# Shaping a minibinder against a Verrucomicrobiae thiol-disulfide isomerase

The target was a thiol-disulfide isomerase from Verrucomicrobiae, possibly a single domain of the full protein. Its site centered on a tryptophan-cysteine-proline-proline stretch, flanked by a largely nonpolar N-terminal helix and by loops bearing arginines.

Target sequence: MKTITKLIAVAAMTAGTAFAGEGWLTNIEKAQALAKKEGRMVLVDFTGSDWCPPCKALHSKIFLSKEFKAYAKEKLVLVEIDFPRRKQLSDEQKKYNQAQAKKYGLRGVPMVLVFDSKGKQVHKEVGFRGQSPKAYINNLKSLGKPGS

The starting design was a helical minibinder of 81 residues: GLEEELLELAKKNYSEEQVKVFILYLEFIREEYEEGEISEEMYEMELQSIKEALKGEKEVRNYFYKNQLEVLLEYVKKREQ

A model of the two together, with the target as the first chain:
């Protein structure tokens, strides 16, 4: 009973947890090179795509919103650094993600870092409080403006 | 510890019935850790992420309940029929 119930519950809880892979890179250095070339910022989402409740809420409310997608298309290069429970990553990607977690002092997910087009970190946020897409994007816009 | 802190947060933010479901969910995660299905690091990160969800706005807490806690309850109820 419990073992079968656990398998069904795990499958149900991970269902629909595919994150936006389209348009998201998995390498920060490549994203920064592209961002420098195009004059864009880099947004890095350290996440647990198939288990992390605030990560799923952030993805559903913000990253999938039309407002965020429109803003990101023009102004951001997006990077996902995932620590999944069930989803398979290559050994190379697992090693890379763990190295990035150490490099940037990851203590919990979601952690969102933003770098300007020159590679300077201009923002760090851990957790997701439930801000609206408009509020979230307005904050991002303020990071790209001197003296704002 | 952290599990006790999570229970206190849940009690402040959820109904008594929802708290019962939350306790079942914590037990589920702990059992997976104890059975070796997830590492100690993953277990600690998962508990910390639950803490962040419970500290979030009501919409984040409702999302967590509807999409993870209630799903577990529904499956348990079906198996008991």
């Amino acid at each position: 009973m419990k073992t079968i119930t656990k398998l069904i519950a795990v499958a149900a809880m991970t269902a629909g947890t595919a994150f936006a892979g389209e348009g998201w890179l998995t390498n920060i250095e490549k994203a920064q090179a592209l961002a420098k070339k195009e004059g864009r910022m880099v947004l890095v989402d350290f996440t647990g795509s198939d288990w992390c409740p605030p990560c799923k809420a952030l993805h559903s409310k913000i990253f999938l919103s039309k407002e965020f997608k429109a803003y990101a298309k023009e102004k951001l290069v997006l990077v996902e650094i995932d620590f999944p429970r069930r989803k398979q990553l290559s050994d190379e990607q697992k090693k890379y993600n763990q190295a990035q977690a150490k490099k940037y002092g990851l203590r919990g997910v979601p952690m969102v870092l933003v770098f300007d087009s020159k590679g300077k970190q201009v923002h760090k946020e851990v957790g997701f409080r439930g801000q609206s897409p408009k509020a979230y994007i307005n904050n991002l816009k303020s990071l790209g403006k001197p003296g704002s | 510890g952290l599990e006790e802190e999570l229970l206190e947060l849940a009690k402040k933010n959820y109904s008594e019935e929802q708290v019962k479901v939350f306790i079942l969910y914590l037990e589920f995660i702990r059992e997976e850790y104890e059975e070796g299905e997830i590492s100690e690091e993953m277990y600690e990160m998962e508990l910390q992420s639950i803490k962040e969800a419970l500290k979030g706005e009501k919409e984040v807490r409702n999302y967590f309940y509807k999409n993870q806690l209630e799903v577990l309850l529904e499956y348990v109820k079906k198996r008991e029929q």

All structures here were modeled and all effects on binding were predicted from them, with nothing measured. Each candidate was made from the best design so far and compared with it. Mutations always refer to the binder.

## The W51 and P53 patch and its surroundings

The first candidate carried E46A, and predicted binding was sharply reduced. In helix 3 of the binder, E46 had rested against the target's W51 while forming a salt bridge with its R85. The alanine variant could not be placed reliably on the target. Glutamate offers both a short aliphatic stretch for an aromatic ring and a negative tip for an arginine, and losing these together probably explained the drop.

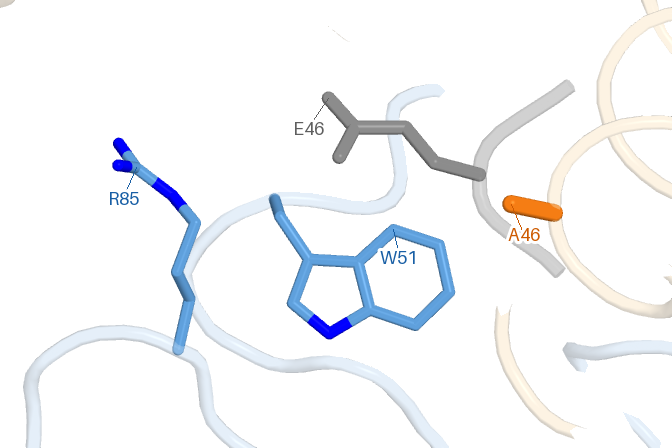
Binder mutation E46A beside target W51 and R85, with the old side chain in gray, the new one in orange and target residues in blue. Only one of the repeated predictions is pictured each time, with dashes for its possible hydrogen bonds; some don't hold up in repeat predictions, and the text doesn't count them.

With F64I, computed binding went down. F64, in binder helix 4, had lain against the target's P53, and the mutant gave no trustworthy model of the complex. A flat aromatic ring makes a good partner for a proline ring, which a shorter, branched isoleucine may have been unable to cover.

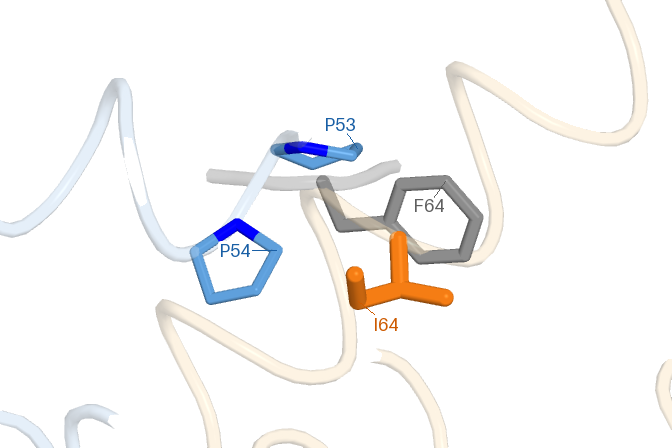
Binder mutation F64I with target P53 and P54.

Next came L72K, which was expected to reduce affinity. L72, also in helix 4, had only grazed the target's A9, and the position of the lysine variant was uncertain. So light a contact explained little, though a positive charge may have been unwelcome beside a nonpolar helix and a site already rich in basic residues.

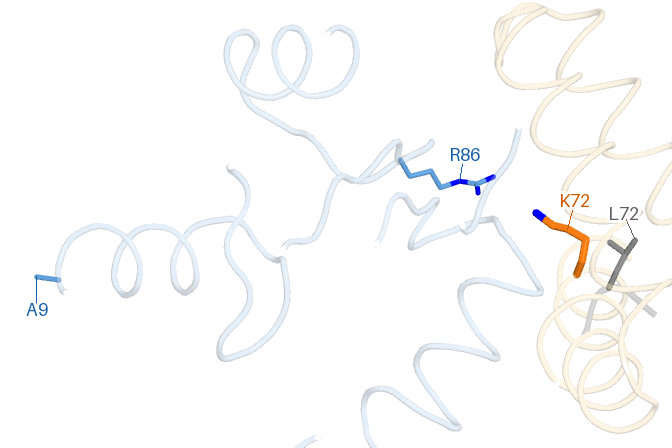
Binder mutation L72K with target A9 and R86.

The pair F28W and Q68L was predicted to destabilize the complex. F28, in binder helix 2, had contacted K6, V10 and M13 on the target's N-terminal helix, while the binder's Q68 had sat against target P53. No dependable arrangement emerged with the bulkier ring and the nonpolar leucine together, and this candidate could not separate their effects.

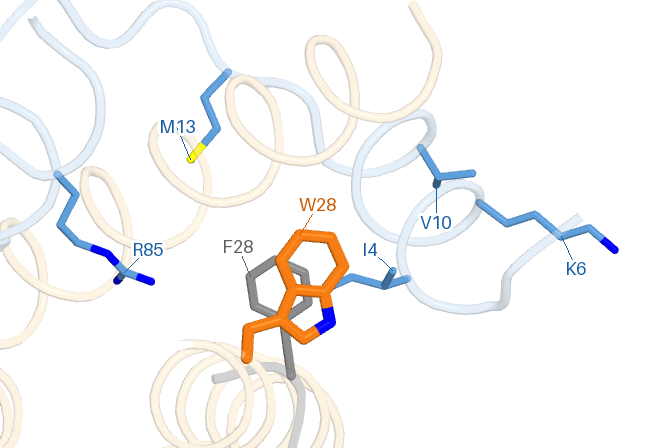
Binder mutation F28W with target I4, K6, V10, M13 and R85.

When S49R was combined with Y75L, computed binding fell steeply. The binder's small S49 had fitted against target C52 and P54, and its Y75 had covered target I8 and A12. The variant found no convincing placement. Arginine might have been too large for the space by the cysteine, or leucine too short to replace the tyrosine ring, but neither mutation was tested alone.

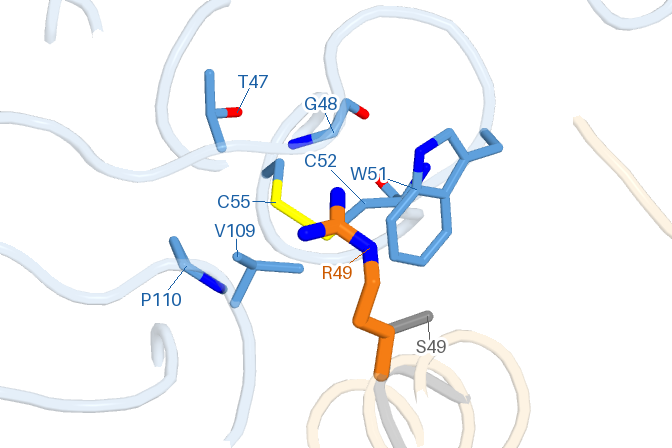
Binder mutation S49R, laid onto the earlier design's pose, with target residues including W51, C52, C55 and V109.

## The target's N-terminal helix

F28W returned alongside M42L, and predicted binding was essentially unchanged. The binder's W28 leaned on target R85 in place of K6, V10 and M13, while L42 kept the methionine's contact with target W51. Elsewhere, the binder's V71 lost touch with target A12. Tryptophan could evidently be accommodated in this combination, which cast suspicion on Q68L in the earlier pair, although M42L might have compensated here. The starting design remained the best design so far.

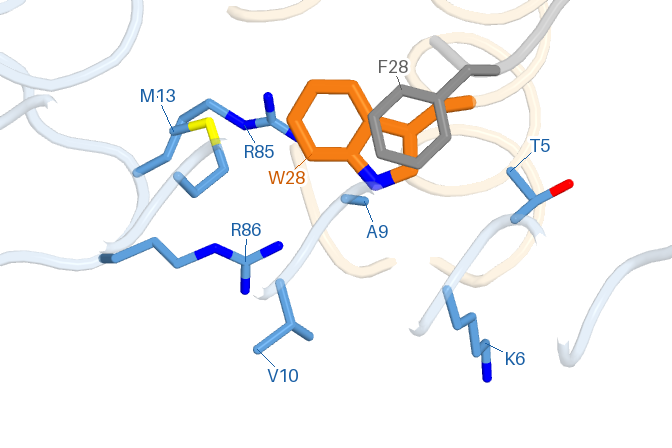
Binder mutation F28W with target residues including K6, V10, M13, R85 and R86.

The single mutation F28I was expected to enhance affinity. Of the phenylalanine's partners on the target, K6, V10 and M13, isoleucine kept M13, and the binder's L72 now settled against target A9. A more compact side chain may have let the target helix seat better against the binder, so a wider spread of contacts at one position was not necessarily an advantage. F28I was carried forward in the new best design so far.

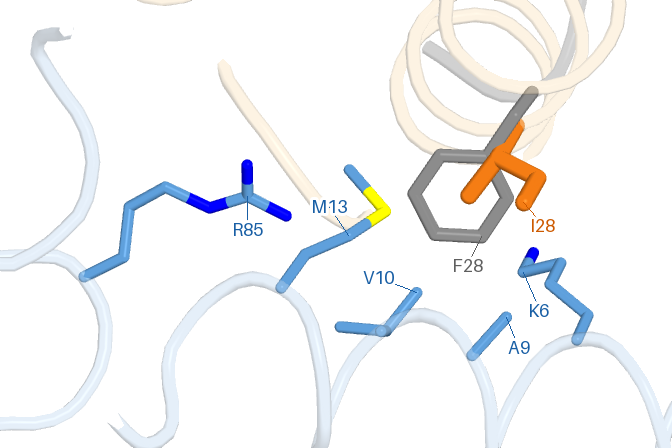
Binder mutation F28I with target K6, A9, V10, M13 and R85.

## Around W51 and the arginine loop

For N67D, predicted binding was greatly reduced. N67, in binder helix 4, had made no consistent contact with the target, yet the aspartate variant could not be docked with any certainty. The contacts did not account for this result.

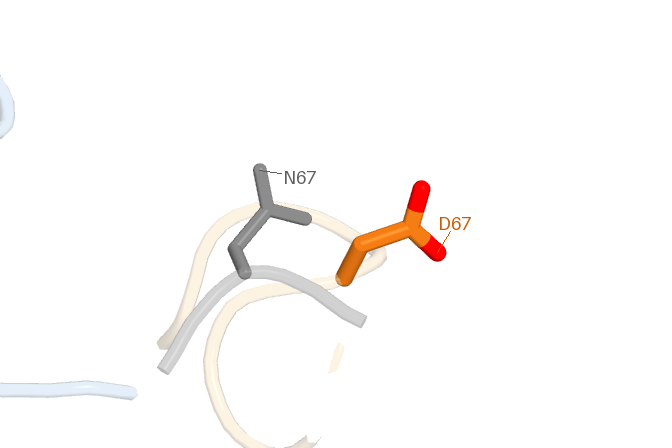
Binder mutation N67D, laid onto the earlier design's pose, with no target residue near enough to draw.

M45N was predicted to destabilize the complex severely. From binder helix 3, M45 had reached into a nonpolar cluster formed by the target's W51, L106 and V109. No reliable complex was obtained with asparagine. Being shorter and polar, it probably could neither fill that space nor find partners for its amide.

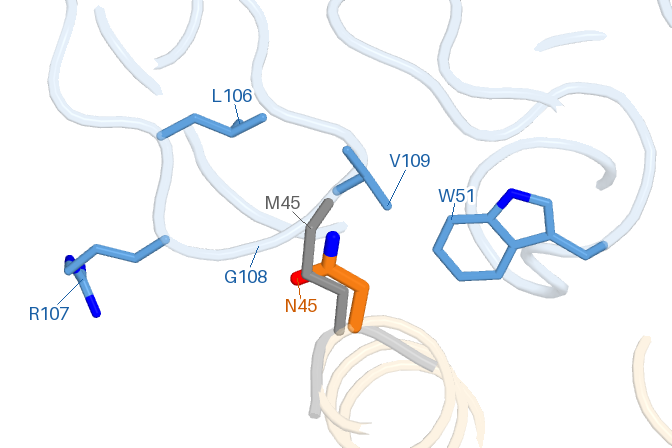
Binder mutation M45N, laid onto the earlier design's pose, with target W51, L106, R107, G108 and V109.

Computed binding dropped a long way with E32M. The binder's E32, in helix 2, had touched target V10 and formed a salt bridge with target R85, whereas the methionine variant had no well-defined place on the target. Methionine could in principle have kept the nonpolar contact, so the missing negative charge was the likelier cause.

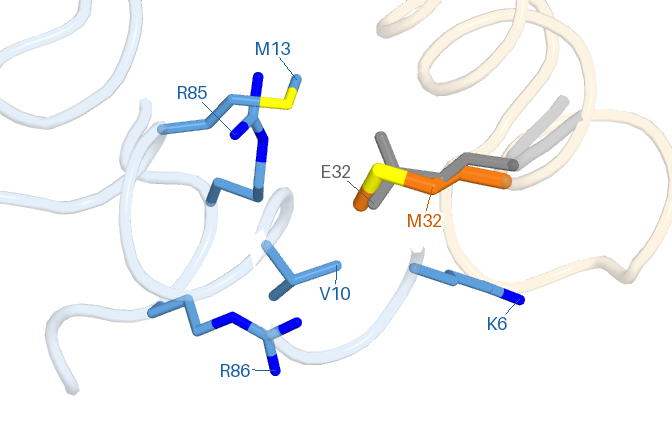
Binder mutation E32M with target K6, V10, M13, R85 and R86.

## Helix 4 of the binder

Together, Q68M and R79K were expected to reduce affinity substantially. In the best design so far, Q68 had hydrogen bonded to the backbone of target W51 and nestled against target P53 and K56, while R79 had hydrogen bonded to target T5. Neither replacement held a lasting contact, and the binder shifted.

In its new position, the binder's S49 touched target V109 and hydrogen bonded to its backbone, and the binder's E52 met target V126. However, binder Y25 and I28 both left target M13, and binder E35 lost its salt bridge to target K6. Methionine cannot reproduce glutamine's hydrogen bonding, and the poor showing of the Q68L pair fitted a need for that amide, but neither candidate isolated position 68.

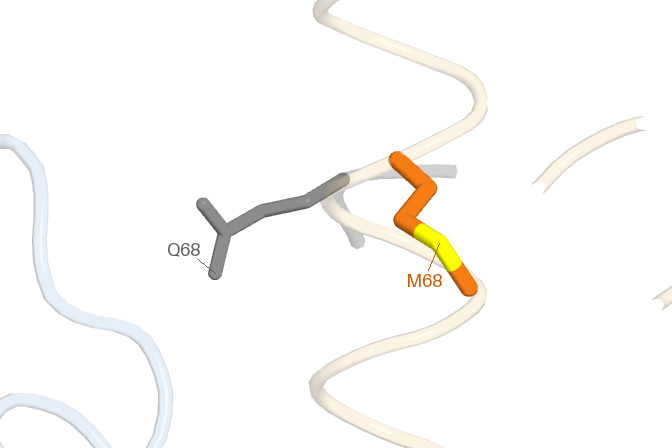
Binder mutation Q68M, with the old binder laid onto the new pose and no target residue near enough to draw.

With Y63F, predicted binding was improved. The phenylalanine lay along the target's K56, A57 and S60 just as the tyrosine had, so the contacts alone did not explain the gain. The hydroxyl had no evident hydrogen bond to the target, and removing it may have spared the cost of partly burying a polar group. This candidate became the best design so far, carrying F28I and Y63F.

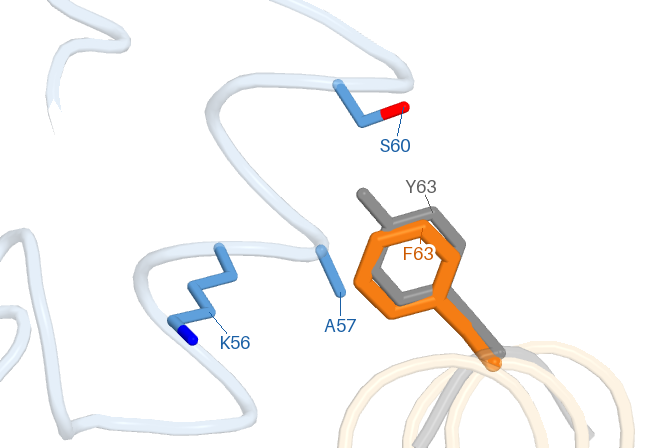
Binder mutation Y63F with target K56, A57 and S60.

## The basic residues and nearby nonpolar surfaces

A candidate with E35T and M45V showed a large fall in computed binding. The binder's E35 had formed a salt bridge with target K6, and its M45 had contacted target W51 and V109. Modeling gave no credible placement for the double mutant. Valine kept the nonpolar character but, like asparagine before it, lacked methionine's reach. The lost charge at position 35 could also have been responsible, and both replacements were beta-branched residues, which tend to suit helices poorly.

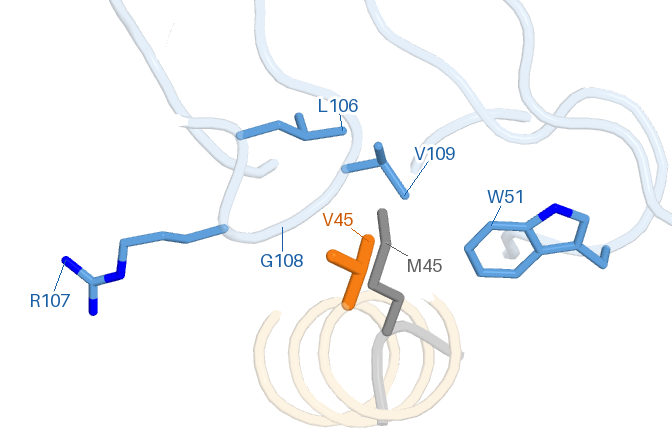
Binder mutation M45V with target W51, L106, R107, G108 and V109.

Pairing E32Q with A53Y was predicted to destabilize the complex greatly. The binder's E32 had been salt bridged to target R85 and R86, and its A53, in helix 3, had just brushed target P53 and P54. How the variant would sit remained unresolved. Glutamine preserved the shape of glutamate without its charge, so the result agreed with E32M, but a tyrosine crowding the prolines was also a plausible cause.

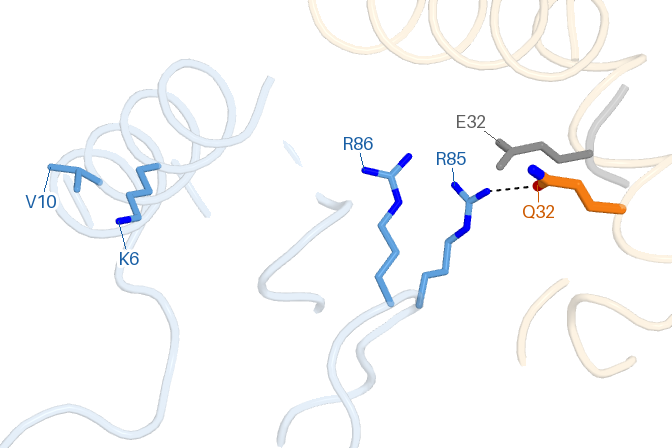
Binder mutation E32Q with target K6, V10, R85 and R86.

The combination of I38L and V71T was expected to enhance affinity. In the loop between binder helices 2 and 3, L38 stayed against target R85, as isoleucine had. In helix 4, T71 made only faint contact with target A12, where valine had sat more closely. Leucine may have fitted the arginine's aliphatic stem better, or threonine may have suited a partly exposed edge, but the contacts showed no clear cause and neither mutation could be credited alone. Both were kept in the best design so far.

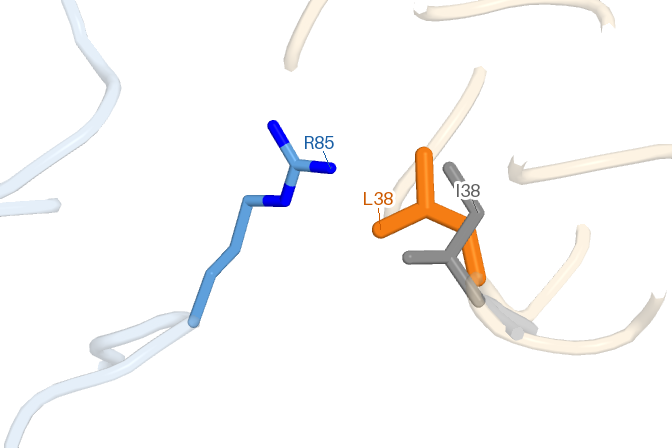
Binder mutation I38L with target R85.

N67D was then tried in this background, and computed binding went far down. Here the binder's N67 had been just within reach of target A15, and the aspartate variant again lacked a dependable placement. That faint contact offered little explanation. A charge near the target's nonpolar stretch may have been costly, or the mutation may have disturbed the binder itself.

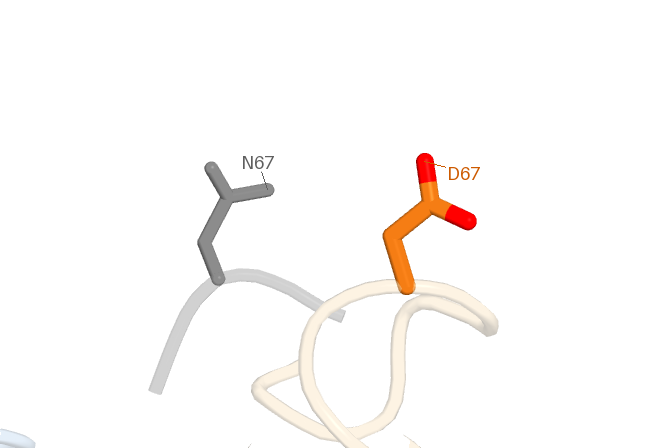
Binder mutation N67D, laid onto the earlier design's pose, with no target residue close enough to show.

## The whole interface

The best design overall carried F28I, I38L, Y63F and V71T. Its predicted binding was much improved over the starting design, and its interface was modeled with confidence.

Final sequence: GLEEELLELAKKNYSEEQVKVFILYLEIIREEYEEGELSEEMYEMELQSIKEALKGEKEVRNFFYKNQLETLLEYVKKREQ

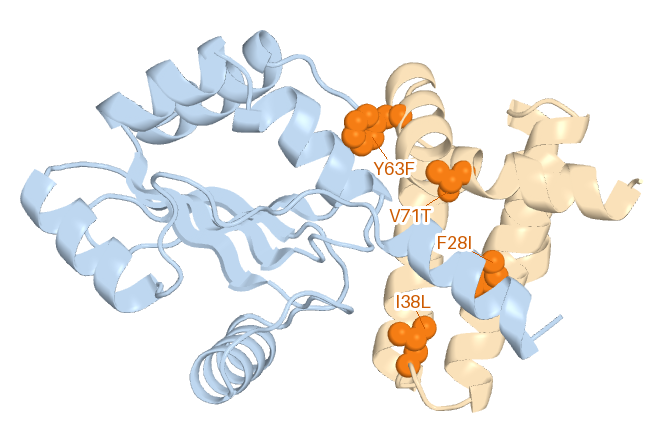
The final complex, with the target in pale blue, the binder in pale orange and the side chains that differ from the start as orange spheres.

At the center of the site, the predictions favored a long nonpolar side chain at binder position 45, reaching target W51, L106 and V109, and an aromatic ring at 64 against target P53. They favored acids at binder positions 32 and 46, with E32 pairing with target R85 and R86, and E46 with R85. On the flanks, they preferred a compact isoleucine at 28 against target A9 and M13, and phenylalanine over tyrosine at 63 along target K56, A57 and S60. L38 and T71 were favored as a pair.

Support was less direct for keeping binder S49 and A53 small, Q68 able to hydrogen bond to the target's W51 backbone, E35 paired with target K6, and Y75 against target I8, because these were only changed in combinations. The final model also held untested contacts, including a backbone hydrogen bond from binder E57 to target R129, binder V60 against target F128, and salt bridges from binder E37 and E59 to target K6 and K61, respectively.

Overall, the predictions favored modest changes of shape and polarity around a preserved core. They argued against neutralizing the acids that faced the arginine loop, shortening the side chains that covered target W51 and P53, or introducing aspartate at binder position 67 or lysine at 72, even though those positions hardly met the target when they were mutated.